# Reading the interface of a minibinder against a DUF7710 protein

The target is a bacterial DUF7710 domain-containing protein: MLVPFREQVLAMHPPDSVWIFVGAKARFPSGVFANVADAEKWIAEHRLTGVLTEYRVGVGAFDQALREGTFEPRDEREKSPEFIGRFSSASQKHYHYEDGARD

The starting design is a 93-residue minibinder: MEIKRFRKGRKTVWVEFEDDGSYVVLVFPGPDNFHLPDAYRVDRDGNVTSISYAFVADDDGFLLPVNQKRIDSDELKIPRDEIRRLVEEAKRQ

In silico complex, binder last:
Amino acid sequence: MLVPFREQVLAMHPPDSVWIFVGAKARFPSGVFANVADAEKWIAEHRLTGVLTEYRVGVGAFDQALREGTFEPRDEREKSPEFIGRFSSASQKHYHYEDGARD
Amino acid sequence: MEIKRFRKGRKTVWVEFEDDGSYVVLVFPGPDNFHLPDAYRVDRDGNVTSISYAFVADDDGFLLPVNQKRIDSDELKIPRDEIRRLVEEAKRQ
């Protein structure tokens, strides 16, 4: 079996981002995917309703928002551990699904 | 600032009436503010953009808006006329 060496090496690299699915009314992710296409196949297969969100590997959402300029802390509360741990932003790429289909 | 909330199908829409005559539109994927919404602005002239919009979860996991500078983008997930219609619906509430 001949597989191009380059393709095999690239398949071993971690993705820069992952896509995390959280079902409607769920508190926890139910799936983590390397790309949108794989996630959508699974969402469609099971006719899922929920939100698929992109997360950079190795960077927290708060820190990414600072780097991108989509959030600027205005006081010490907005730099606290509790705030950072509960932070999210609509600027993160995300898609909504209903009954397996993207909205 | 005034906020109107209404259902649109299975989703919930919040429209914030800004003091400068613009509107912030949040389209949540369900009946509650529990998951990330899509966030838009309709300015006084009717221009529509996507905007940055940050949240902090409360003790029950519901998303609380955080007052912050907004960054606009022309990348829209739904037609701009649909977003404008959500603003008009809010005015009728």

All structures and binding effects described here are computed, not measured in a laboratory.

The site has three main parts. Target Arg86, Ser88 and Ala90 offer backbone hydrogen bonds to binder residues 53–57. Target Phe71, Phe83 and Phe87 form an aromatic patch against binder Ala54, Val56 and Val66. Binder loop 29–37 lies across target strands bearing Val22, Val51, His94 and His96.

Each variant is built on the working design, the best so far, and compared with it. Residues belong to the binder unless identified as the target's.

## 1. p.Pro29Ser + p.Ala39Gly + p.Ala57Leu

In this binder, these swaps are predicted to reduce binding sharply. Pro29 originally rests against target Val51 and His96, Ala39 grazes target Ala90, and Ala57 pairs its backbone with target Arg86. The variant cannot be placed reliably, so its contacts are unknown. Losing proline and adding glycine might loosen the binder.

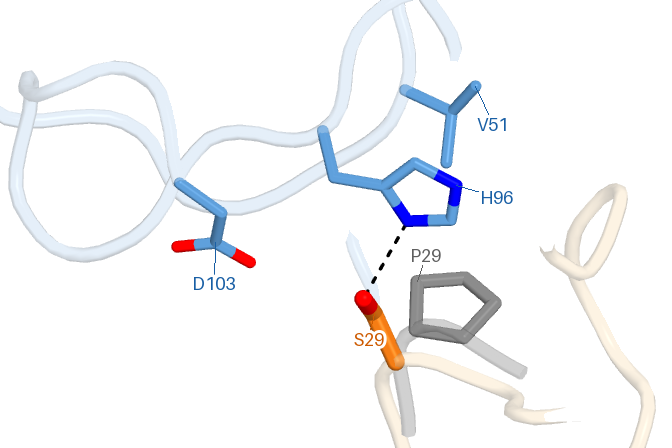
p.Pro29Ser is shown with the old side chain in gray, the new in orange, and target Val51, His96 and Asp103 in blue. The close-ups each come from a single predicted structure, whose polar contacts are dashed; the text goes by what most predictions agree on, which may be fewer bonds.

## 2. p.Leu36Phe + p.Ala57Ile + p.Gln68Asn

For this trio, the model expects binding to fall. Leu36 lies against target Ser89 and His94, and phenylalanine also reaches target Val51, Thr53, Ser88 and Gln92. Asn68 still meets target Phe71. However, Ile57 loses the backbone bonds to target Arg86, and His35 its bond to target Gly23, which may outweigh the extra packing.

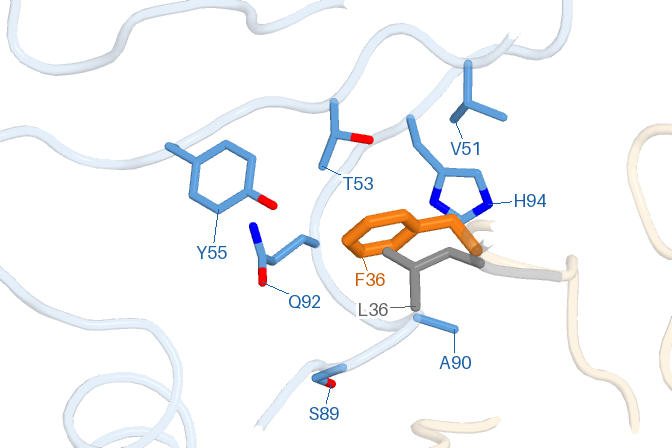
p.Leu36Phe is shown near target Val51, Thr53, Ser89, Gln92 and His94.

## 3. p.Phe34Arg + p.Ile71Phe

On this target, the pair is predicted to be a probable wash. Position 34 trades packing against target Lys25 for a positive charge beside target Arg27, and position 71 loses its faint contacts. Arg70 gains a salt bridge to target Glu72, perhaps offsetting the repulsion. The starting design stays.

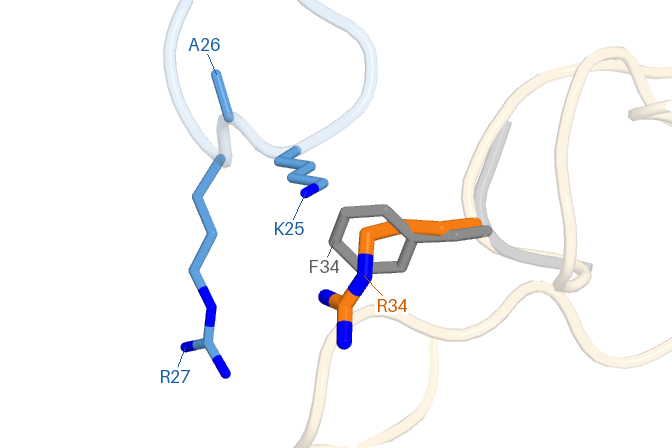
p.Phe34Arg appears beside target Lys25, Ala26 and Arg27.

## 4. p.Gly30Phe

The computed verdict on this swap is stabilizing for binding. Glycine makes no lasting contact, whereas the phenylalanine ring settles against target Ala24, Thr49 and Gly50. Covering this unused surface probably explains the gain, even though Pro29 leaves target Val51 and Arg10 loses its salt bridge to target Asp99. Phe30 enters the working design.

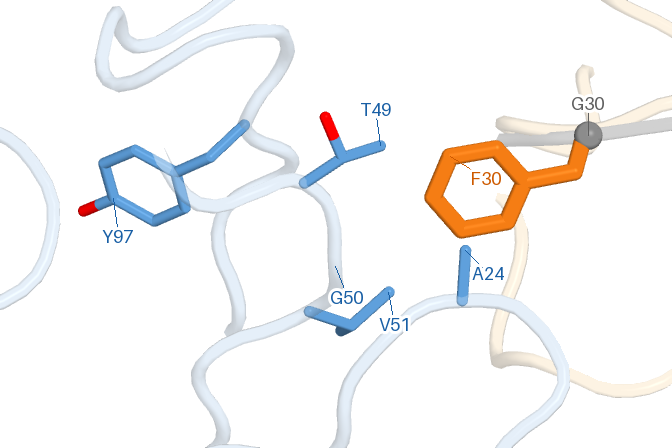
p.Gly30Phe is shown with target Ala24, Thr49, Gly50, Val51 and Tyr97.

## 5. p.Val27Asp

In this binder, the swap leaves predicted binding about the same. Both side chains only graze target His96 from the third strand, so the position probably contributes little directly. Valine stays.

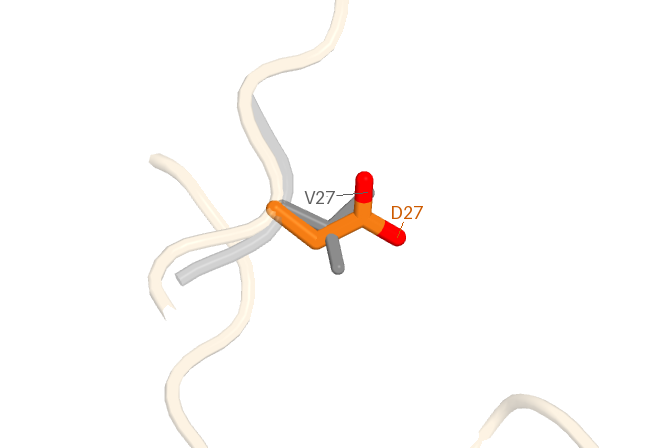
p.Val27Asp is shown with no target residue close enough to draw.

## 6. p.Ile71Leu

For this eighth-strand swap, the model expects binding to hold. Both residues rest against target Thr70, and their matching size and hydrophobicity plausibly make them interchangeable. The swap is not kept.

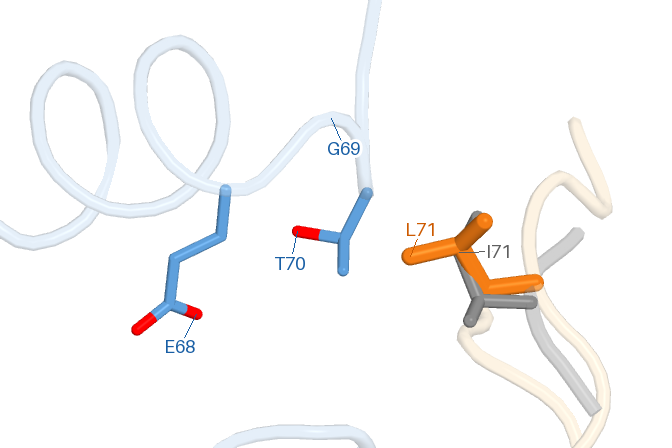
p.Ile71Leu appears beside target Glu68, Gly69 and Thr70.

## 7. p.Phe30Tyr + p.Leu36Arg + p.Asn67Trp

On this target, the prediction for these swaps is a large impairment. Tyr30 keeps the ring's packing and adds hydrogen bonds to the backbone of target Gly50 and Tyr97. Arg36 adds bonds to target Thr53, Tyr55, Ser88, Ser89 and Gln92, while Trp67 stays against target Arg74. More hydrogen bonds need not help: burying a charge in place of leucine may cost more than they repay.

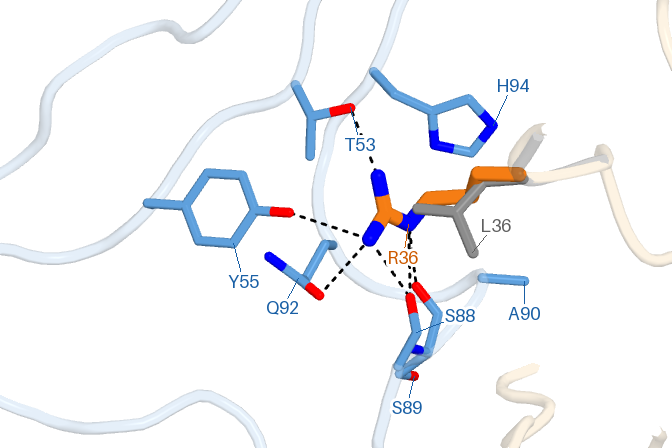
p.Leu36Arg is shown among target Thr53, Tyr55, Ser88, Gln92 and His94.

## 8. p.Asp38Glu + p.Phe55Asn + p.Leu63Phe

This variant is computed to be strongly destabilizing for binding. Glu38 keeps the hydrogen bond to target His94 and adds packing there and at target His96. Asn55 retains backbone pairing with target Ser88 and adds a side-chain bond, while position 63 loses its slight contact there. These contacts do not explain the drop.

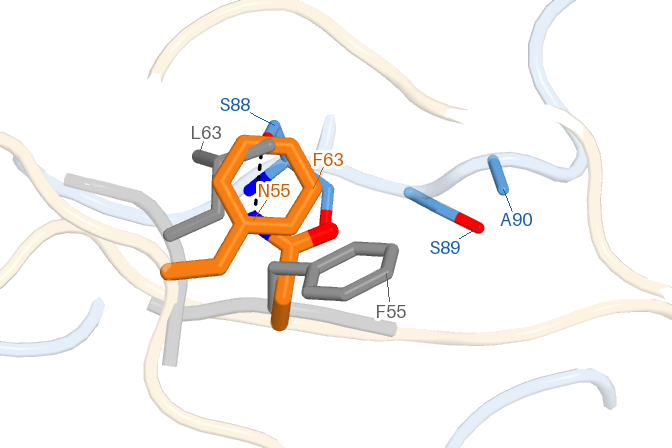
p.Phe55Asn + p.Leu63Phe appear with target Ser88, Ser89 and Ala90.

## 9. p.Arg10Phe + p.Ala57Gly + p.Asp58Glu

In this binder, these swaps greatly reduce modelled binding. Phe10 gives up the loop's salt bridge to target Glu98. Gly57 still pairs with target Arg86, and Glu58 still only brushes it. The lost charge pair or a more flexible sixth strand could be responsible.

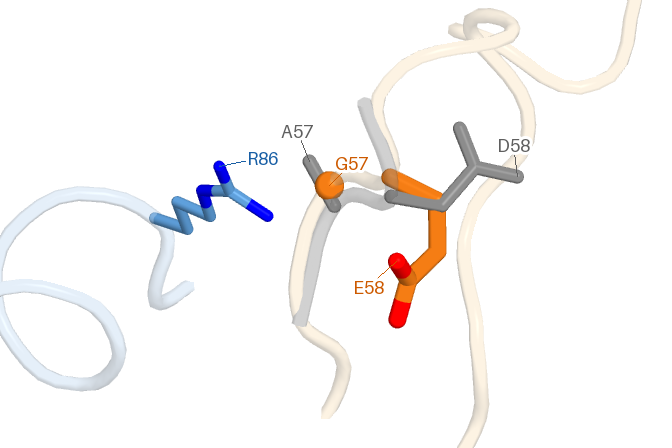
p.Ala57Gly + p.Asp58Glu are shown beside target Arg86.

## 10. p.Leu36Asn + p.Asp59His + p.Asn67Tyr

For these loop swaps, the model expects binding to fall steeply. They remove the hydrophobic side chain against target His94 and the charge paired with target Arg86, and add bulk beside target Arg74. Any of these could matter, but no dependable arrangement of the complex emerges to show new contacts.

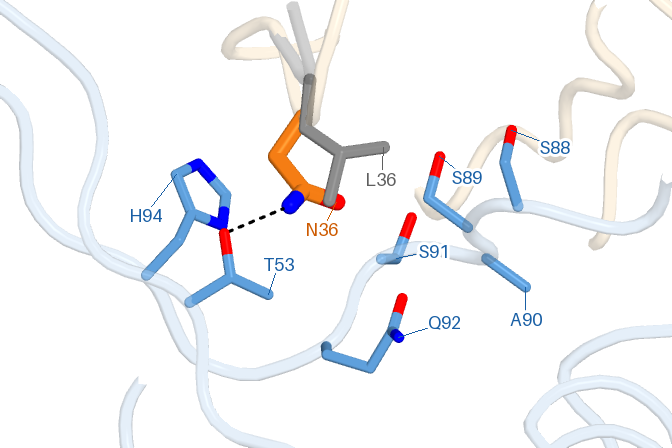
p.Leu36Asn is shown with target Thr53, Ser88, Ser89, Gln92 and His94.

## 11. p.Ala54Ser + p.Phe55His

On this target, the pair brings a large predicted impairment. Ser54 still meets target Phe87 and His55 keeps the backbone bond to target Ser88, so the contacts offer no clear cause. One possibility is that this part of the sixth strand tolerates added polarity poorly.

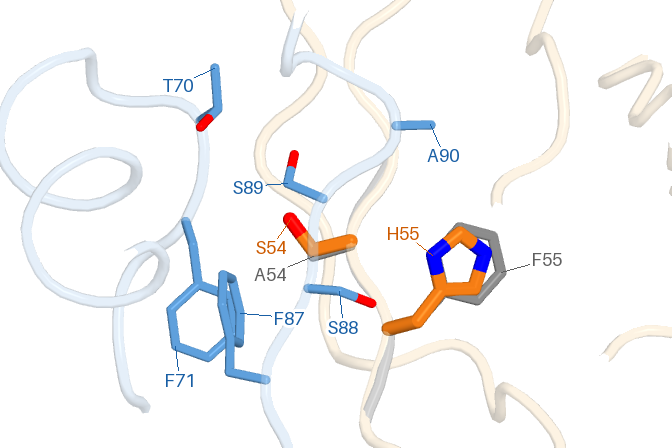
p.Ala54Ser + p.Phe55His appear near target Phe71, Phe87 and Ser88.

## 12. p.Phe34Leu + p.Ala54Pro

The modelled verdict on this pair is stabilizing for binding. Leu34 keeps contact with target Arg27 but leaves target Ala26. Pro54 touches target Phe71 as well as Phe87, and the Tyr53 backbone gains a bond to target Ser89. Proline may fill the aromatic patch while stiffening the chain, though neither swap is tested alone. Both join the working design.

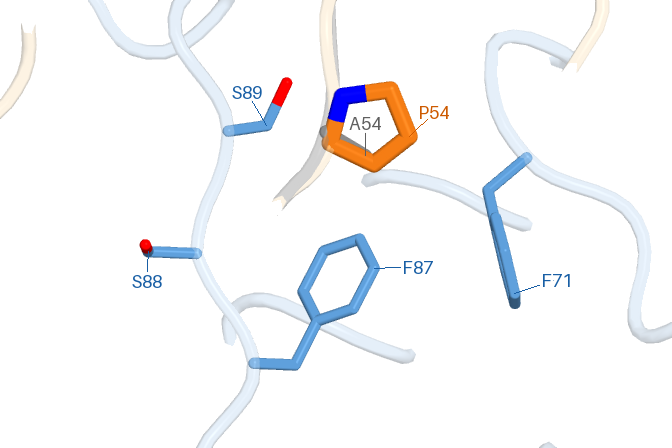
p.Ala54Pro is shown with target Phe71, Phe87, Ser88 and Ser89.

## 13. p.Leu36Phe + p.Asp38Glu

In this binder, the pair is expected to weaken binding greatly. Both larger residues touch more of the surface around target His94, but the bond from Tyr53 to target Ser89 disappears. Crowding of an already snug region is a plausible reading.

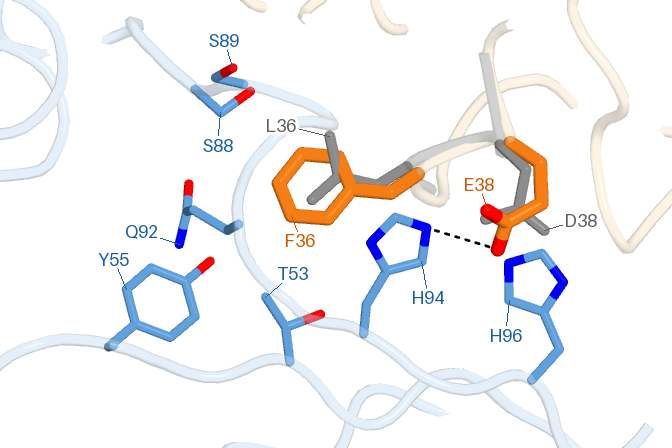
p.Leu36Phe + p.Asp38Glu appear near target Thr53, Ser89, His94 and His96.

## 14. p.Val27Tyr + p.Pro31Glu + p.Lys69Tyr

For these swaps, the model expects binding to rise. Pro31 has no stable partner, whereas Glu31 forms a salt bridge with target Lys25, whose backbone also gains a bond from His35. Tyr27 only grazes target His96, as valine does, and Tyr69 loses a faint contact with target Thr70. The new charge pair offers a possible explanation, but the effects cannot be separated. All three are carried forward.

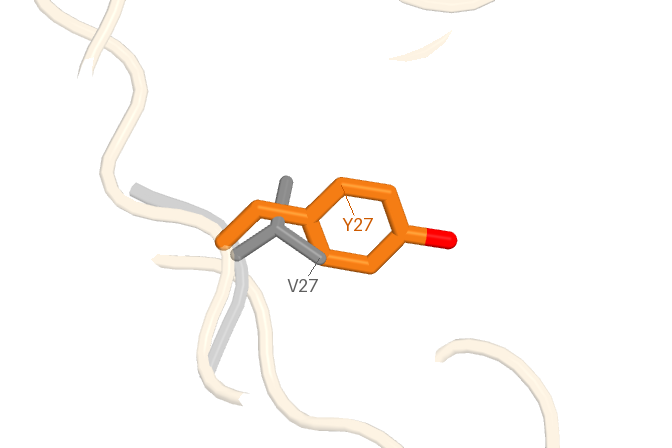
p.Val27Tyr is shown with no target residue within drawing range.

## 15. p.Leu36Phe + p.Ser52Pro + p.Lys77Ser

On this target, a large impairment is the predicted result. Phe36 again spreads onto target Thr53, Ser88 and Gln92, and Pro52 touches target Ser91 in addition to Thr70. Ser77 loses lysine's bond to the backbone of target His94. Crowding, proline in the fifth strand and the shorter reach of serine could each contribute.

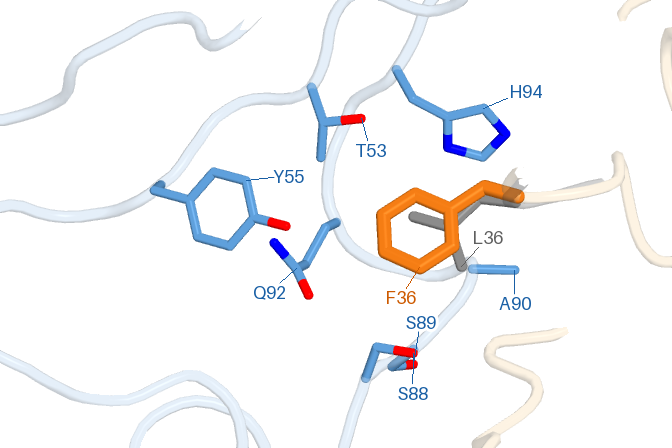
p.Leu36Phe appears among target Thr53, Ser88, Ser89, Gln92 and His94.

## 16. p.Pro29Ala + p.His35Ala + p.Lys77Leu

The computed verdict here is strongly destabilizing for binding. Ala29 still meets target His96. Ala35 keeps only target Val51, losing histidine's packing against target Val22 and Ala24 and its bonds to the backbone of target Gly23 and Lys25. Leu77 cannot replace lysine's bond to target His94. Together, these losses probably explain the result.

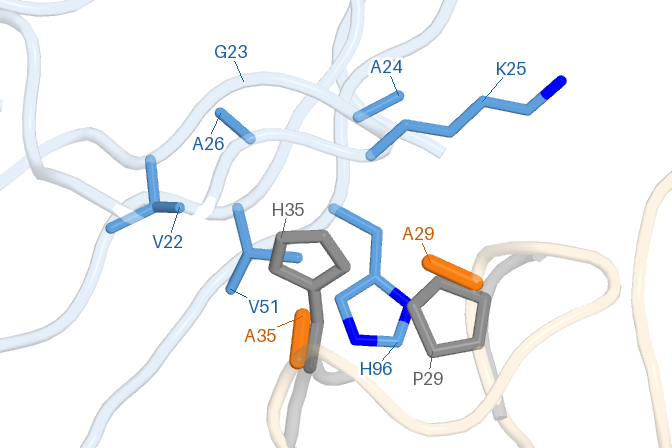
p.His35Ala + p.Pro29Ala are shown with target Val22 through Ala26, Val51 and His96.

## 17. p.Lys11Arg + p.Phe55Tyr

In this binder, the pair reduces predicted binding. Arg11 preserves the second strand's salt bridge to target Asp103, and Tyr55 the backbone pairing with target Ser88. Leu36 loses contact with target Ser89, but the cause remains unclear.

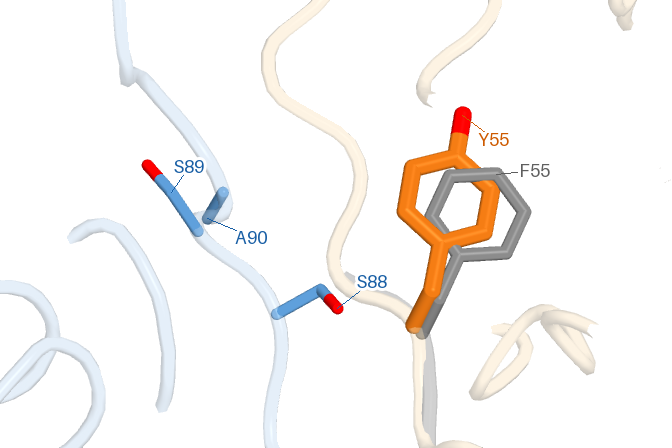
p.Phe55Tyr appears beside target Ser88, Ser89 and Ala90.

## 18. p.Pro37Ala + p.Phe55His

For this pair, the model expects binding to fall sharply. The positions keep their backbone bonds to target His94 and Ser88, respectively, while Arg70 loses a salt bridge to target Glu72. Loop rigidity from proline and hydrophobic bulk from phenylalanine may matter in ways the contacts do not reveal.

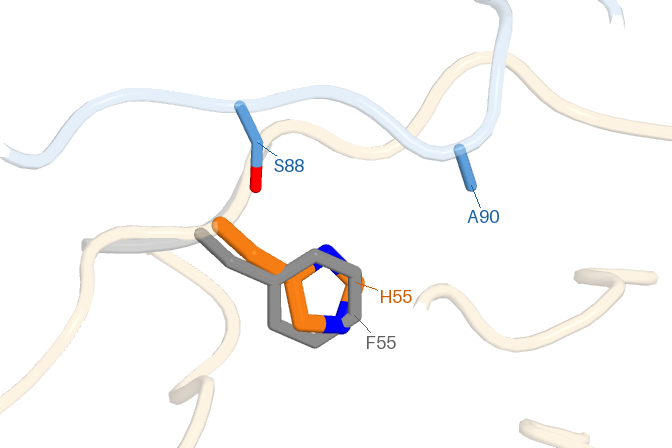
p.Phe55His is shown with target Ser88 and Ala90.

## What this target wants from a binder

The best design carries p.Val27Tyr + p.Gly30Phe + p.Pro31Glu + p.Phe34Leu + p.Ala54Pro + p.Lys69Tyr. It is predicted to bind far better than the start, with a confidently modelled interface.

Its sequence is: MEIKRFRKGRKTVWVEFEDDGSYVVLYFPFEDNLHLPDAYRVDRDGNVTSISYPFVADDDGFLLPVNQYRIDSDELKIPRDEIRRLVEEAKRQ

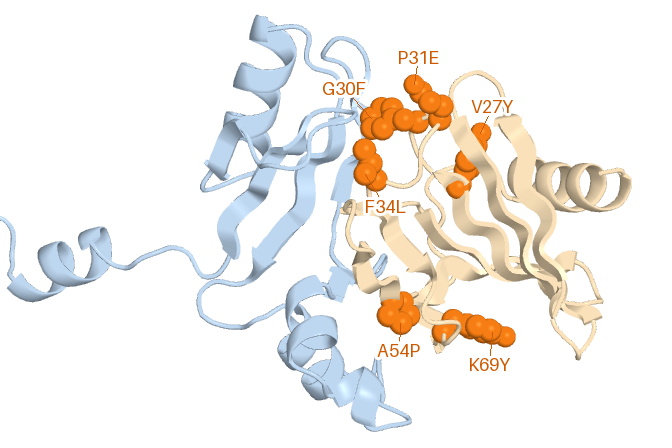
The final complex shows the target in pale blue and the binder in pale orange, with side chains that differ from the start as orange spheres.

The predictions favor backbone pairing from binder residues 53–57 to target Arg86, Ser88 and Ala90, with compact nonpolar Pro54, Val56 and Val66 against the target's phenylalanines. In the binder loop, they favor an aromatic ring at 30, the only gain traced to a single swap, along with histidine at 35 for packing and hydrogen bonding, and medium-sized, hydrophobic leucine at 36. Asp38 and Lys77 supply hydrogen bonds to target His94. Complementary charges complete the interface: binder Arg10, Lys11, Glu31 and Asp59 pair with target Glu98, Asp103, Lys25 and Arg86, respectively. Positions 27 and 71 appear tolerant.

The predictions disfavor every variant that replaces Leu36, Phe55, Pro29, Asp38, Ala57 or Lys77, although each such swap comes with others, so individual blame is uncertain. They favor keeping these residues, and avoiding extra bulk or polarity at 36 and 55 even when it adds contacts.